The starting design is an 87-residue helical minibinder that lies against its target mainly through its third helix, with further contacts from helix 2 and the loop between them. The target is an archaeal protein containing a type IV restriction endonuclease Mrr domain.

Target sequence: MSFVEKTLTDLAKHVFSEKYEFIKGPHKFKGNSGKSWTFDAIVKTKLNTFGLFIRDWKREISITQLRQLHKACIDTNIQGGIMVCNITTDFSREYSTQFGIQLLSRGHLISTLKRRQFQNDF

Starting design: SAAERAFKRLARGLAEEVERLYEAFRREARRLGADSSEIEREFRELMRHHRRIAENAPPTPGAAFSLELDADSMVDVVKYGFRELRQ

Co-folded model of the target and the binder:
């Protein structure tokens, strides 16, 4: 199956599973505020847990979504957030950097997997 | 703070490691007369993002993870570049 036909969730799973534990969601966490937050996946490293929002939208990722991910991580004591989406901009990347959120586009995920596939075939 | 110093040290160490690999690729591409412009562009974009995190992000585990992911991506780009040189 070509990478273009894979869901963002499948792409993210393949990218992160090389080195980390990827746990497909949904995962509900009750925040300190009493609000319930849902992560679409969890990535676990040896020391930390990171929460993923996966937004398979045809439009650019909004600042509101990035802000919600940031709030979710703070409220649930998750060590950091990873936004996976189709389209990013310089503005969304600057915002994510300011709050320590990793922002990954479909194009980035596909490029990563294609490079690994090429390495493995040779 | 100790956290900030550790974060800056991590960022610098990762950048230095991937830069050494990238420079080795550039030397080999030059030796072979190969066009490396696509690899160089991708590497520059990733390094720019890595440096923005190093300079602007809070020293949190999330930001550190972002630094590591950028470094991994840069390594992948360079390894791909070497394999293209071998055709």
């Amino acid at each position: 199956m070509s990478f273009v036909e894979k869901t963002l969730t499948d792409l993210a799973k393949h990218v992160f599973s090389e080195k980390y534990e990827f746990i497909k969601g949904p995962h509900k966490f009750k925040g300190n505020s009493g609000k319930s937050w849902t992560f679409d996946a969890i990535v676990k490293t040896k020391l930390n847990t990171f929460g993923l929002f996966i937004r398979d939208w045809k439009r650019e990722i909004s600042i509101t979504q990035l802000r919600q991910l940031h709030k979710a991580c703070i409220d649930t004591n998750i060590q950091g957030g990873i936004m996976v989406c189709n389209i990013t901009t310089d503005f969304s990347r600057e915002y994510s950097t300011q709050f320590g959120i990793q922002l990954l586009s479909r194009g980035h995920l596909i490029s990563t997997l294609k490079r690994r596939q090429f390495q493995n075939d040779f | 703070s100790a956290a900030e110093r550790a974060f800056k040290r991590l960022a610098r160490g990762l950048a230095e490691e991937v830069e050494r690999l990238y420079e080795a690729f550039r030397r080999e591409a030059r030796r072979l007369g190969a066009d490396s412009s696509e690899i160089e562009r991708e590497f520059r974009e990733l390094m720019r993002h890595h440096r923005r995190i190093a300079e602007n992000a809070p020293p949190t585990p999330g930001a550190a993870f972002s630094l590591e992911l950028d470094a991994d991506s840069m390594v992948d780009v360079v390894k791909y570049g070497f394999r293209e040189l071998r055709q």

Near the start of helix 3, binder Phe65 sits in a largely hydrophobic patch of the target. The far end of that helix meets target Arg115, Phe118 and Gln119, while the loop lies by target residues 97 to 100. All structures here are predicted, and the binding outcomes are computed from them rather than measured.

## Mutant 1: A63R/D72N

A63R/D72N: keep or toss, as far as binding goes?

Prediction: Toss; modelled binding worsens greatly. In helix 3 of the starting design, Ala63 grazes target Gly100 and Asp72 forms a salt bridge with target Lys19. The mutant cannot be placed reliably on the target. Arginine may crowd a tight spot, and asparagine gives up the bridge's negative charge, but the two effects cannot be separated.

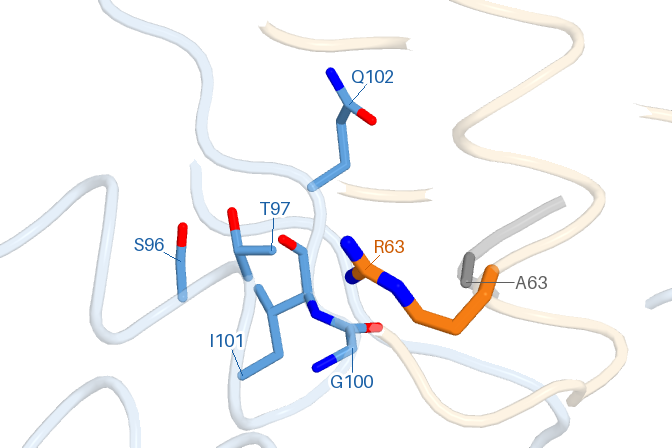
A63R beside target Thr97, Gly100 and Gln102, with the old side chain gray, the new one orange and target residues blue. Each close-up shows one of several predicted models, with close polar atoms joined by dashes; only those that persist from model to model count as bonds in the text.

## Mutant 2: D76L

Does binding get worse or better with D76L?

Prediction: Much worse, most likely. Asp76, midway along binder helix 3, has a backbone hydrogen bond with target Gln119. With leucine, no dependable binding arrangement emerges. Target Arg115 and Arg116 lie nearby, so a greasy side chain probably suits these charged surroundings poorly.

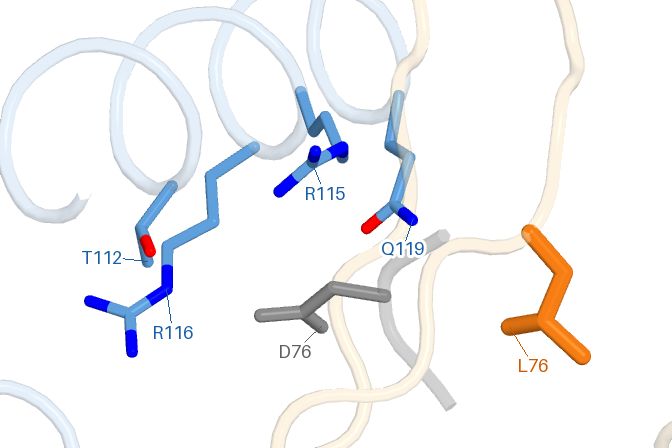
D76L laid onto the earlier pose, with target Thr112, Arg115, Arg116 and Gln119.

## Mutant 3: E42D/E84L

Does E42D/E84L give better affinity than the running best has?

Prediction: Yes, better computed affinity. In binder helix 2, the shorter Asp42 keeps the salt bridge that glutamate makes with target Arg115. Near the end of helix 3, Glu84 has no steady partner, whereas Leu84 rests against target Phe118. Binder Ser66 also stops packing against target Gln102. The new hydrophobic contact is a plausible source of the gain, though neither mutation is tested alone. Both carry forward into the running best.

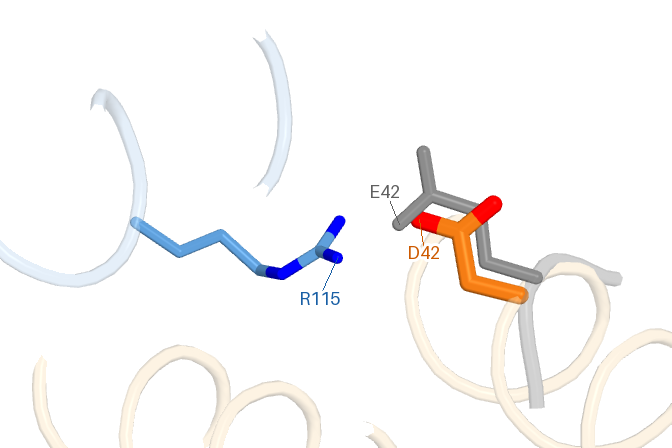
E42D beside target Arg115.

## Mutant 4: F65M

Does the F65M mutant bind more tightly than the running best?

Prediction: No, it is expected to bind less tightly. Binder Phe65 nestles among target Phe16, Tyr20, Val43, Thr45, Phe50 and Ile82, and methionine reaches only Phe50 and Ile82. Binder Leu69 picks up target Tyr20, while binder Lys79 loses target Gln119. A slim, flexible chain seems unable to cover this patch as the broad ring does.

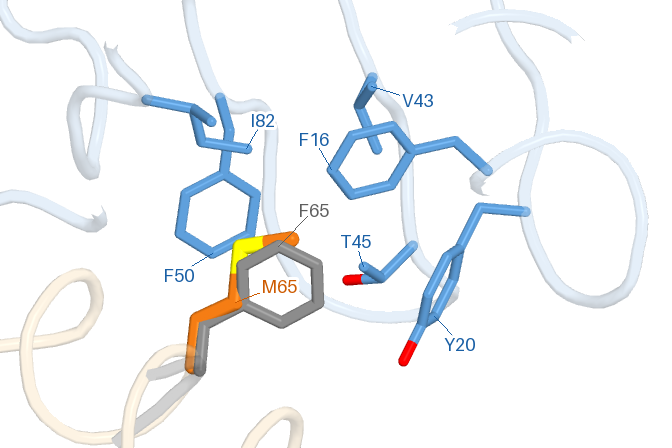
F65M among target Phe16, Tyr20, Val43, Thr45, Phe50 and Ile82.

## Mutant 5: K79G

For binding, would I regret ordering K79G, or be glad of it?

Prediction: Probably regret it; modelled binding gets worse. Lys79 in binder helix 3 leans on target Gln119, which glycine hardly reaches. The lost packing may explain the drop, and glycine's flexibility may also loosen the helix here.

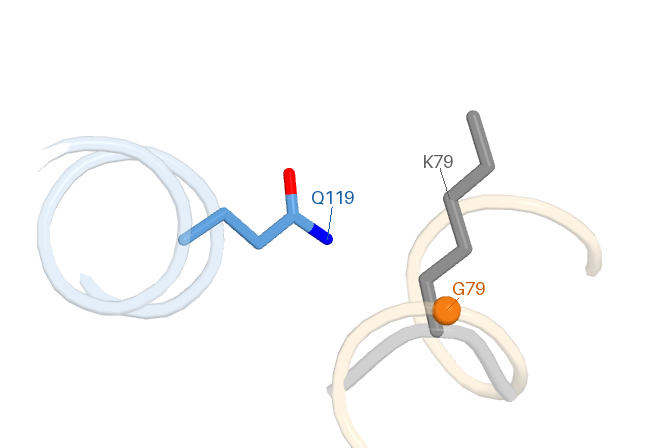
K79G beside target Gln119.

## Mutant 6: R52P/D76S

Is R52P/D76S a neutral change for binding?

Prediction: No, it is predicted to be strongly detrimental. In the running best, Arg52 of helix 2 lies against target Thr97, near the like charge of target Arg93; proline only brushes Thr97. Binder Asp76 here forms a salt bridge with target Arg116, though it also sits near the acidic target Glu18. Serine keeps just the backbone hydrogen bond with target Gln119. Proline may disrupt the helix, and the missing bridge may cost more than any relief from repulsion is worth. Either mutation could be responsible.

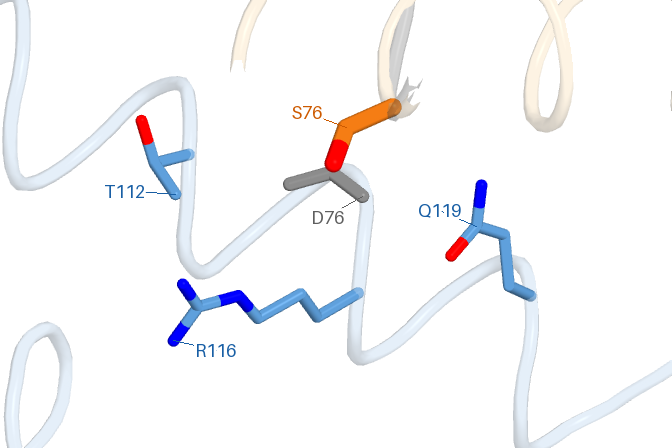
D76S with target Thr112, Arg116 and Gln119.

## Mutant 7: A63Y/D76L

A63Y/D76L: keep or toss?

Prediction: Toss; computed binding falls sharply. The mutations replace binder Ala63, next to target Gly100, and binder Asp76, the partner of target Arg116 and Gln119. No trustworthy pose results. Since D76L alone does similar damage in mutant 2, this says little about tyrosine at 63.

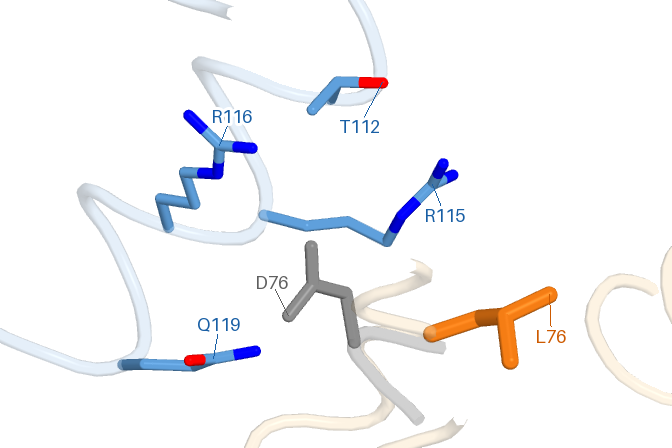
D76L laid onto the earlier pose, near target Thr112, Arg115, Arg116 and Gln119.

## Mutant 8: A63G

Does binding get worse or better with A63G?

Prediction: Better, most likely. Alanine and glycine both only skim target Gly100 from the start of binder helix 3, but binder Ala57 in the loop now settles against target Thr97. Removing the methyl group may let this region fit more closely. A63G joins the running best.

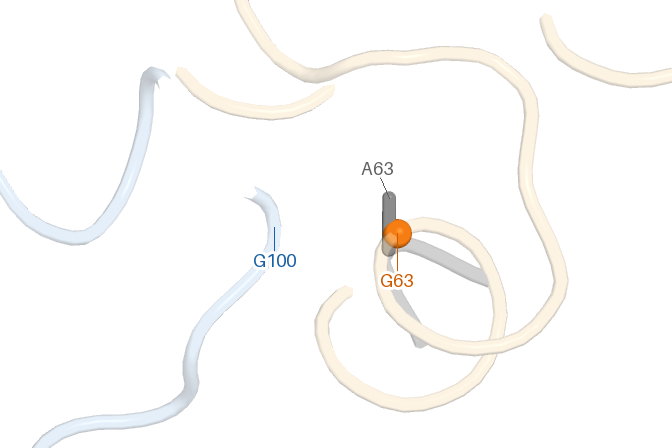
A63G beside target Gly100.

## Mutant 9: A57N

Does A57N give better affinity than the running best has?

Prediction: No, far poorer predicted affinity. Ala57 in the binder's loop touches target Thr97, and with asparagine the binder's placement becomes uncertain. A larger, polar side chain may not fit there, or may change the loop's shape.

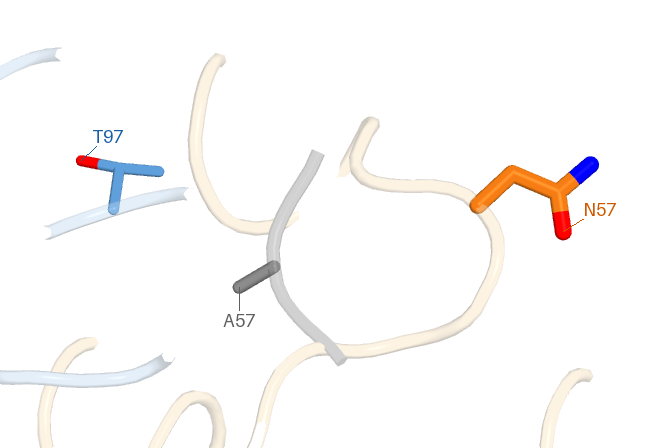
A57N laid onto the earlier pose, beside target Thr97.

## Mutant 10: R83F

Does the R83F mutant bind more tightly than the running best?

Prediction: No, it is expected to bind about as tightly. Arg83, late in binder helix 3, lies against target Phe118, Gln119 and Phe122 and hydrogen bonds to the backbone of the last two. Phenylalanine keeps only Phe118, and binder Asp72 loses its packing with target Lys19 and a hydrogen bond to target Tyr20. The lost contacts may be worth little, or aromatic packing may offset them. The running best is unchanged.

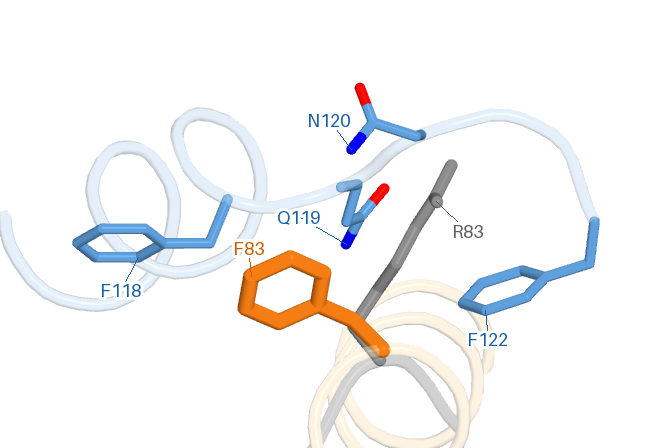
R83F with target Phe118, Gln119, Asn120 and Phe122.

## Mutant 11: F65V

Would ordering F65V leave me glad or sorry about binding?

Prediction: Probably sorry; modelled binding gets much worse. Binder Phe65 spans target Phe16, Tyr20, Thr45, Phe50 and Ile82, and the valine mutant finds no convincing position. Short, branched valine presumably fills even less of the patch than methionine, and it is less suited to a helix. Being hydrophobic does not seem to be enough.

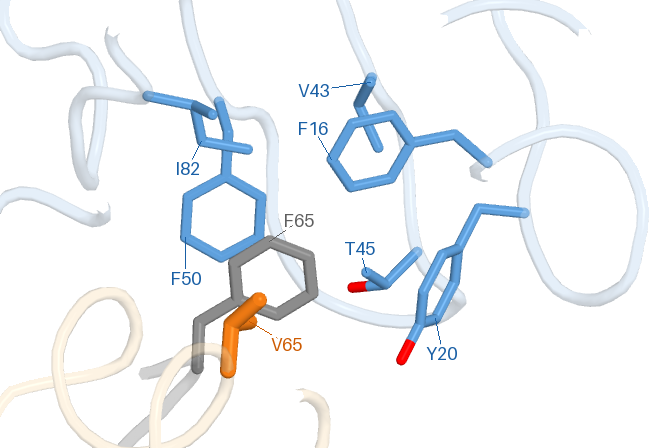
F65V among target Phe16, Tyr20, Val43, Thr45, Phe50 and Ile82.

## Mutant 12: R83A

Is R83A a neutral change for binding?

Prediction: No, it is predicted to be beneficial. Binder Ala83 still touches target Phe118 but gives up arginine's packing and hydrogen bonds with target Gln119 and Phe122. The contacts do not explain the gain. Alanine favors helices and, unlike arginine or phenylalanine, has no long side chain to immobilize, which may help. R83A carries forward.

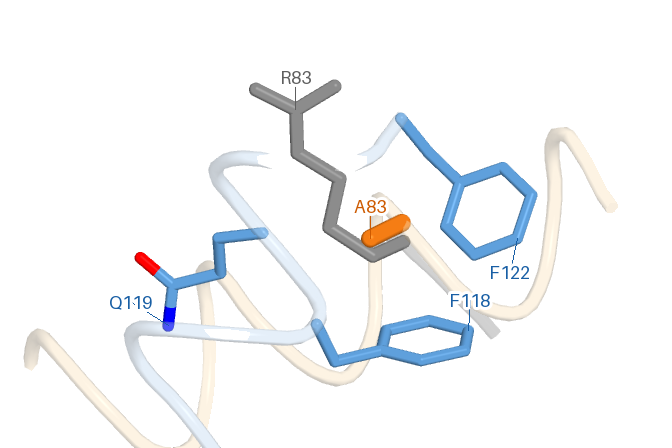
R83A with target Phe118, Gln119 and Phe122.

## Mutant 13: A57Y

A57Y: keep or toss, for binding?

Prediction: Toss; computed binding worsens greatly. In the running best, loop residue Ala57 lightly touches target Thr97. Tyrosine finds no lasting partner, and the binder shifts. Binder Pro58 leaves target Phe99 and Gly100, and binder Pro61 leaves target Gln79. Instead, binder Glu38 pairs with target Arg115, and binder His49 and Arg52 meet target Thr97. As with asparagine, a larger side chain appears to unseat the loop.

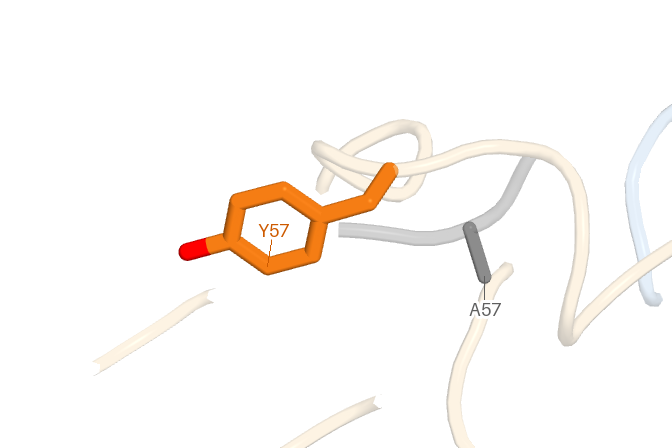
A57Y, with the old binder laid onto the new pose and no target residue close enough to draw.

## Mutant 14: S66Q

Does binding get worse or better with S66Q?

Prediction: Most likely neither. Ser66 in binder helix 3 hydrogen bonds to target Gln102. Glutamine instead lies along target Gly100, Ile101 and Gln102, and binder Ala83 gains contact with target Gln119. Trading the hydrogen bond for packing seems to come out even, and serine stays.

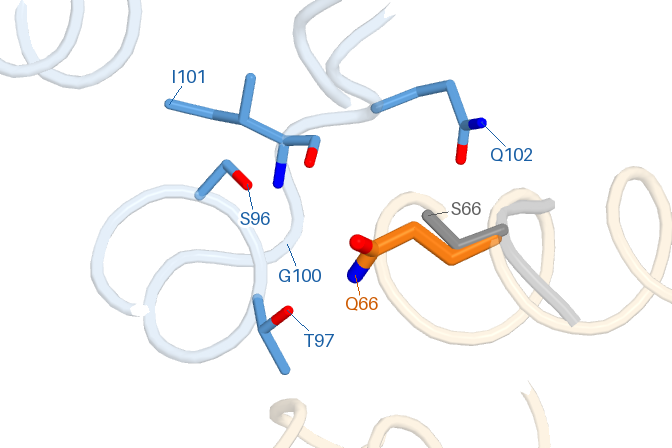
S66Q near target Gly100, Ile101 and Gln102.

## Mutant 15: V77Q

Does V77Q give better affinity than the running best has?

Prediction: No, far poorer modelled affinity. Val77 in binder helix 3 presses against target Arg115, which glutamine scarcely contacts. Binder Ala83 again gains target Gln119. Arginine has a hydrocarbon stem beneath its charged tip, and a compact nonpolar neighbor probably suits it better than a flexible amide.

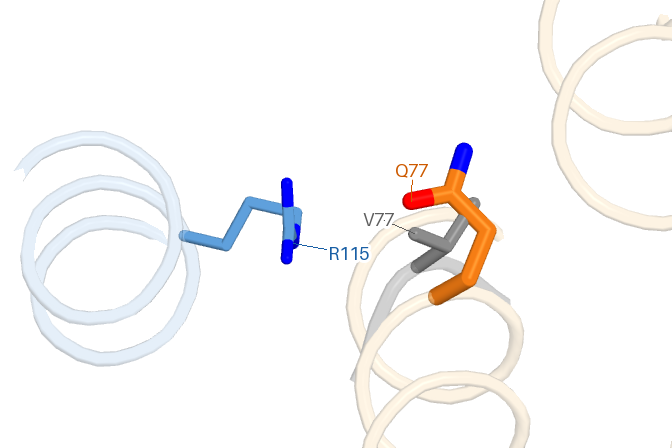
V77Q beside target Arg115.

## Mutant 16: N56R

Does the N56R mutant bind more tightly than the running best?

Prediction: No, computed binding is about as tight. Asn56, at the end of binder helix 2, makes only glancing contact with target Thr97 and Gln98. Arginine forms a salt bridge with target Glu94. Such a bridge may add little at the edge of an interface, where water competes for both charges. The mutation is not kept.

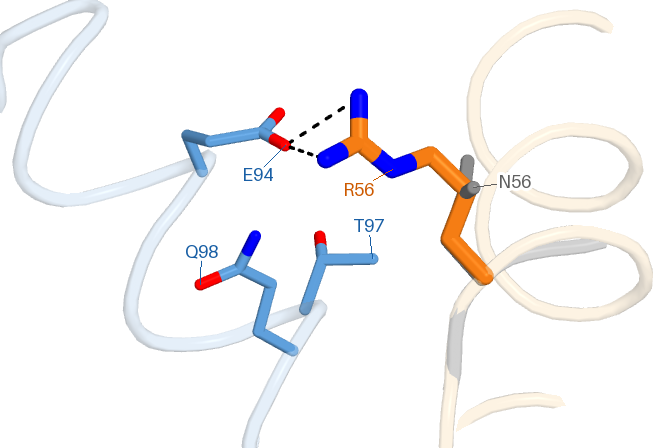
N56R with target Glu94, Thr97 and Gln98.

## Mutant 17: G62Y/F65Y

For binding, would I welcome or regret ordering G62Y/F65Y?

Prediction: Probably regret it; predicted binding gets much worse. Early in helix 3, binder Gly62 lies just within reach of target Phe50, Gln79, Gly80 and Gly100, beside the patch that holds binder Phe65. The mutant has no reliable pose. A ring at 62 may collide with the target, and a hydroxyl at 65 may be costly to bury, but neither is tested alone.

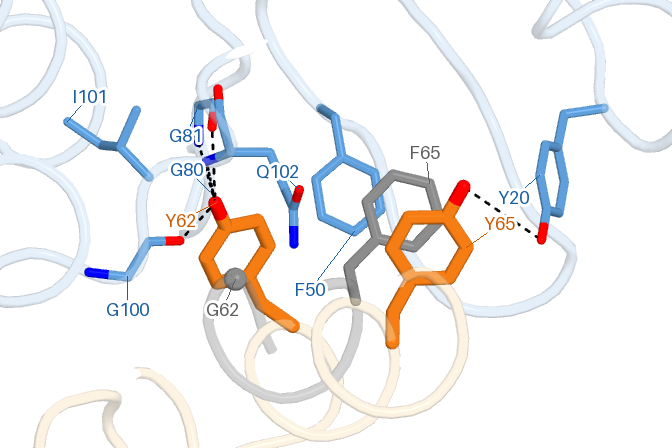
G62Y/F65Y near target Tyr20, Phe50, Gly80, Gly100 and Gln102.

## The overall best

The best design is mutant 12, which carries E42D/A63G/R83A/E84L. It is predicted to bind far better than the start, and its interface is modelled with confidence.

Final design: SAAERAFKRLARGLAEEVERLYEAFRREARRLGADSSEIERDFRELMRHHRRIAENAPPTPGGAFSLELDADSMVDVVKYGFALLRQ

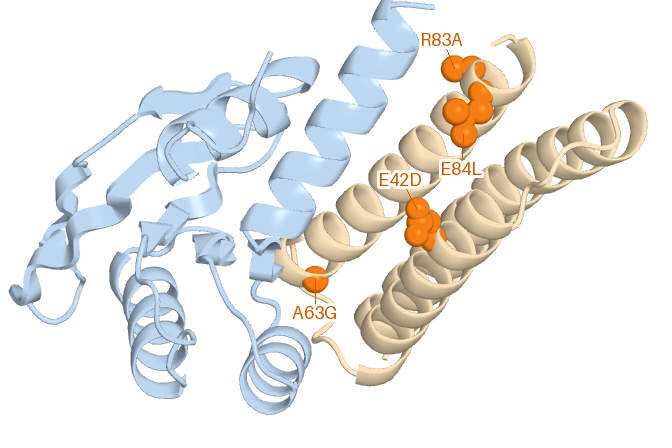
The whole final complex, with the target pale blue, the binder pale orange and side chains that differ from the start as orange spheres.

## What this target wants

The predictions favor a binder anchored along helix 3. Phenylalanine at 65 covers the patch around target Phe16, Tyr20, Phe50 and Ile82, with binder Leu69 alongside. Farther along, they favor aspartate at 76 by target Arg116, nonpolar valine at 77 against target Arg115, and a side chain at 79 that reaches target Gln119. Binder Tyr80, a small Ala83 and Leu84 gather around target Phe118, although leucine's benefit is seen only together with E42D.

Near the loop, the predictions favor small residues: alanine at 57 and glycine at 63. Arginine at 56 and glutamine at 66 are tolerated without gain, so a new contact need not improve a design. The changes they disfavor are larger side chains at 57, methionine or valine in place of the ring at 65, leucine in place of the acid at 76, a polar amide at 77 and glycine at 79.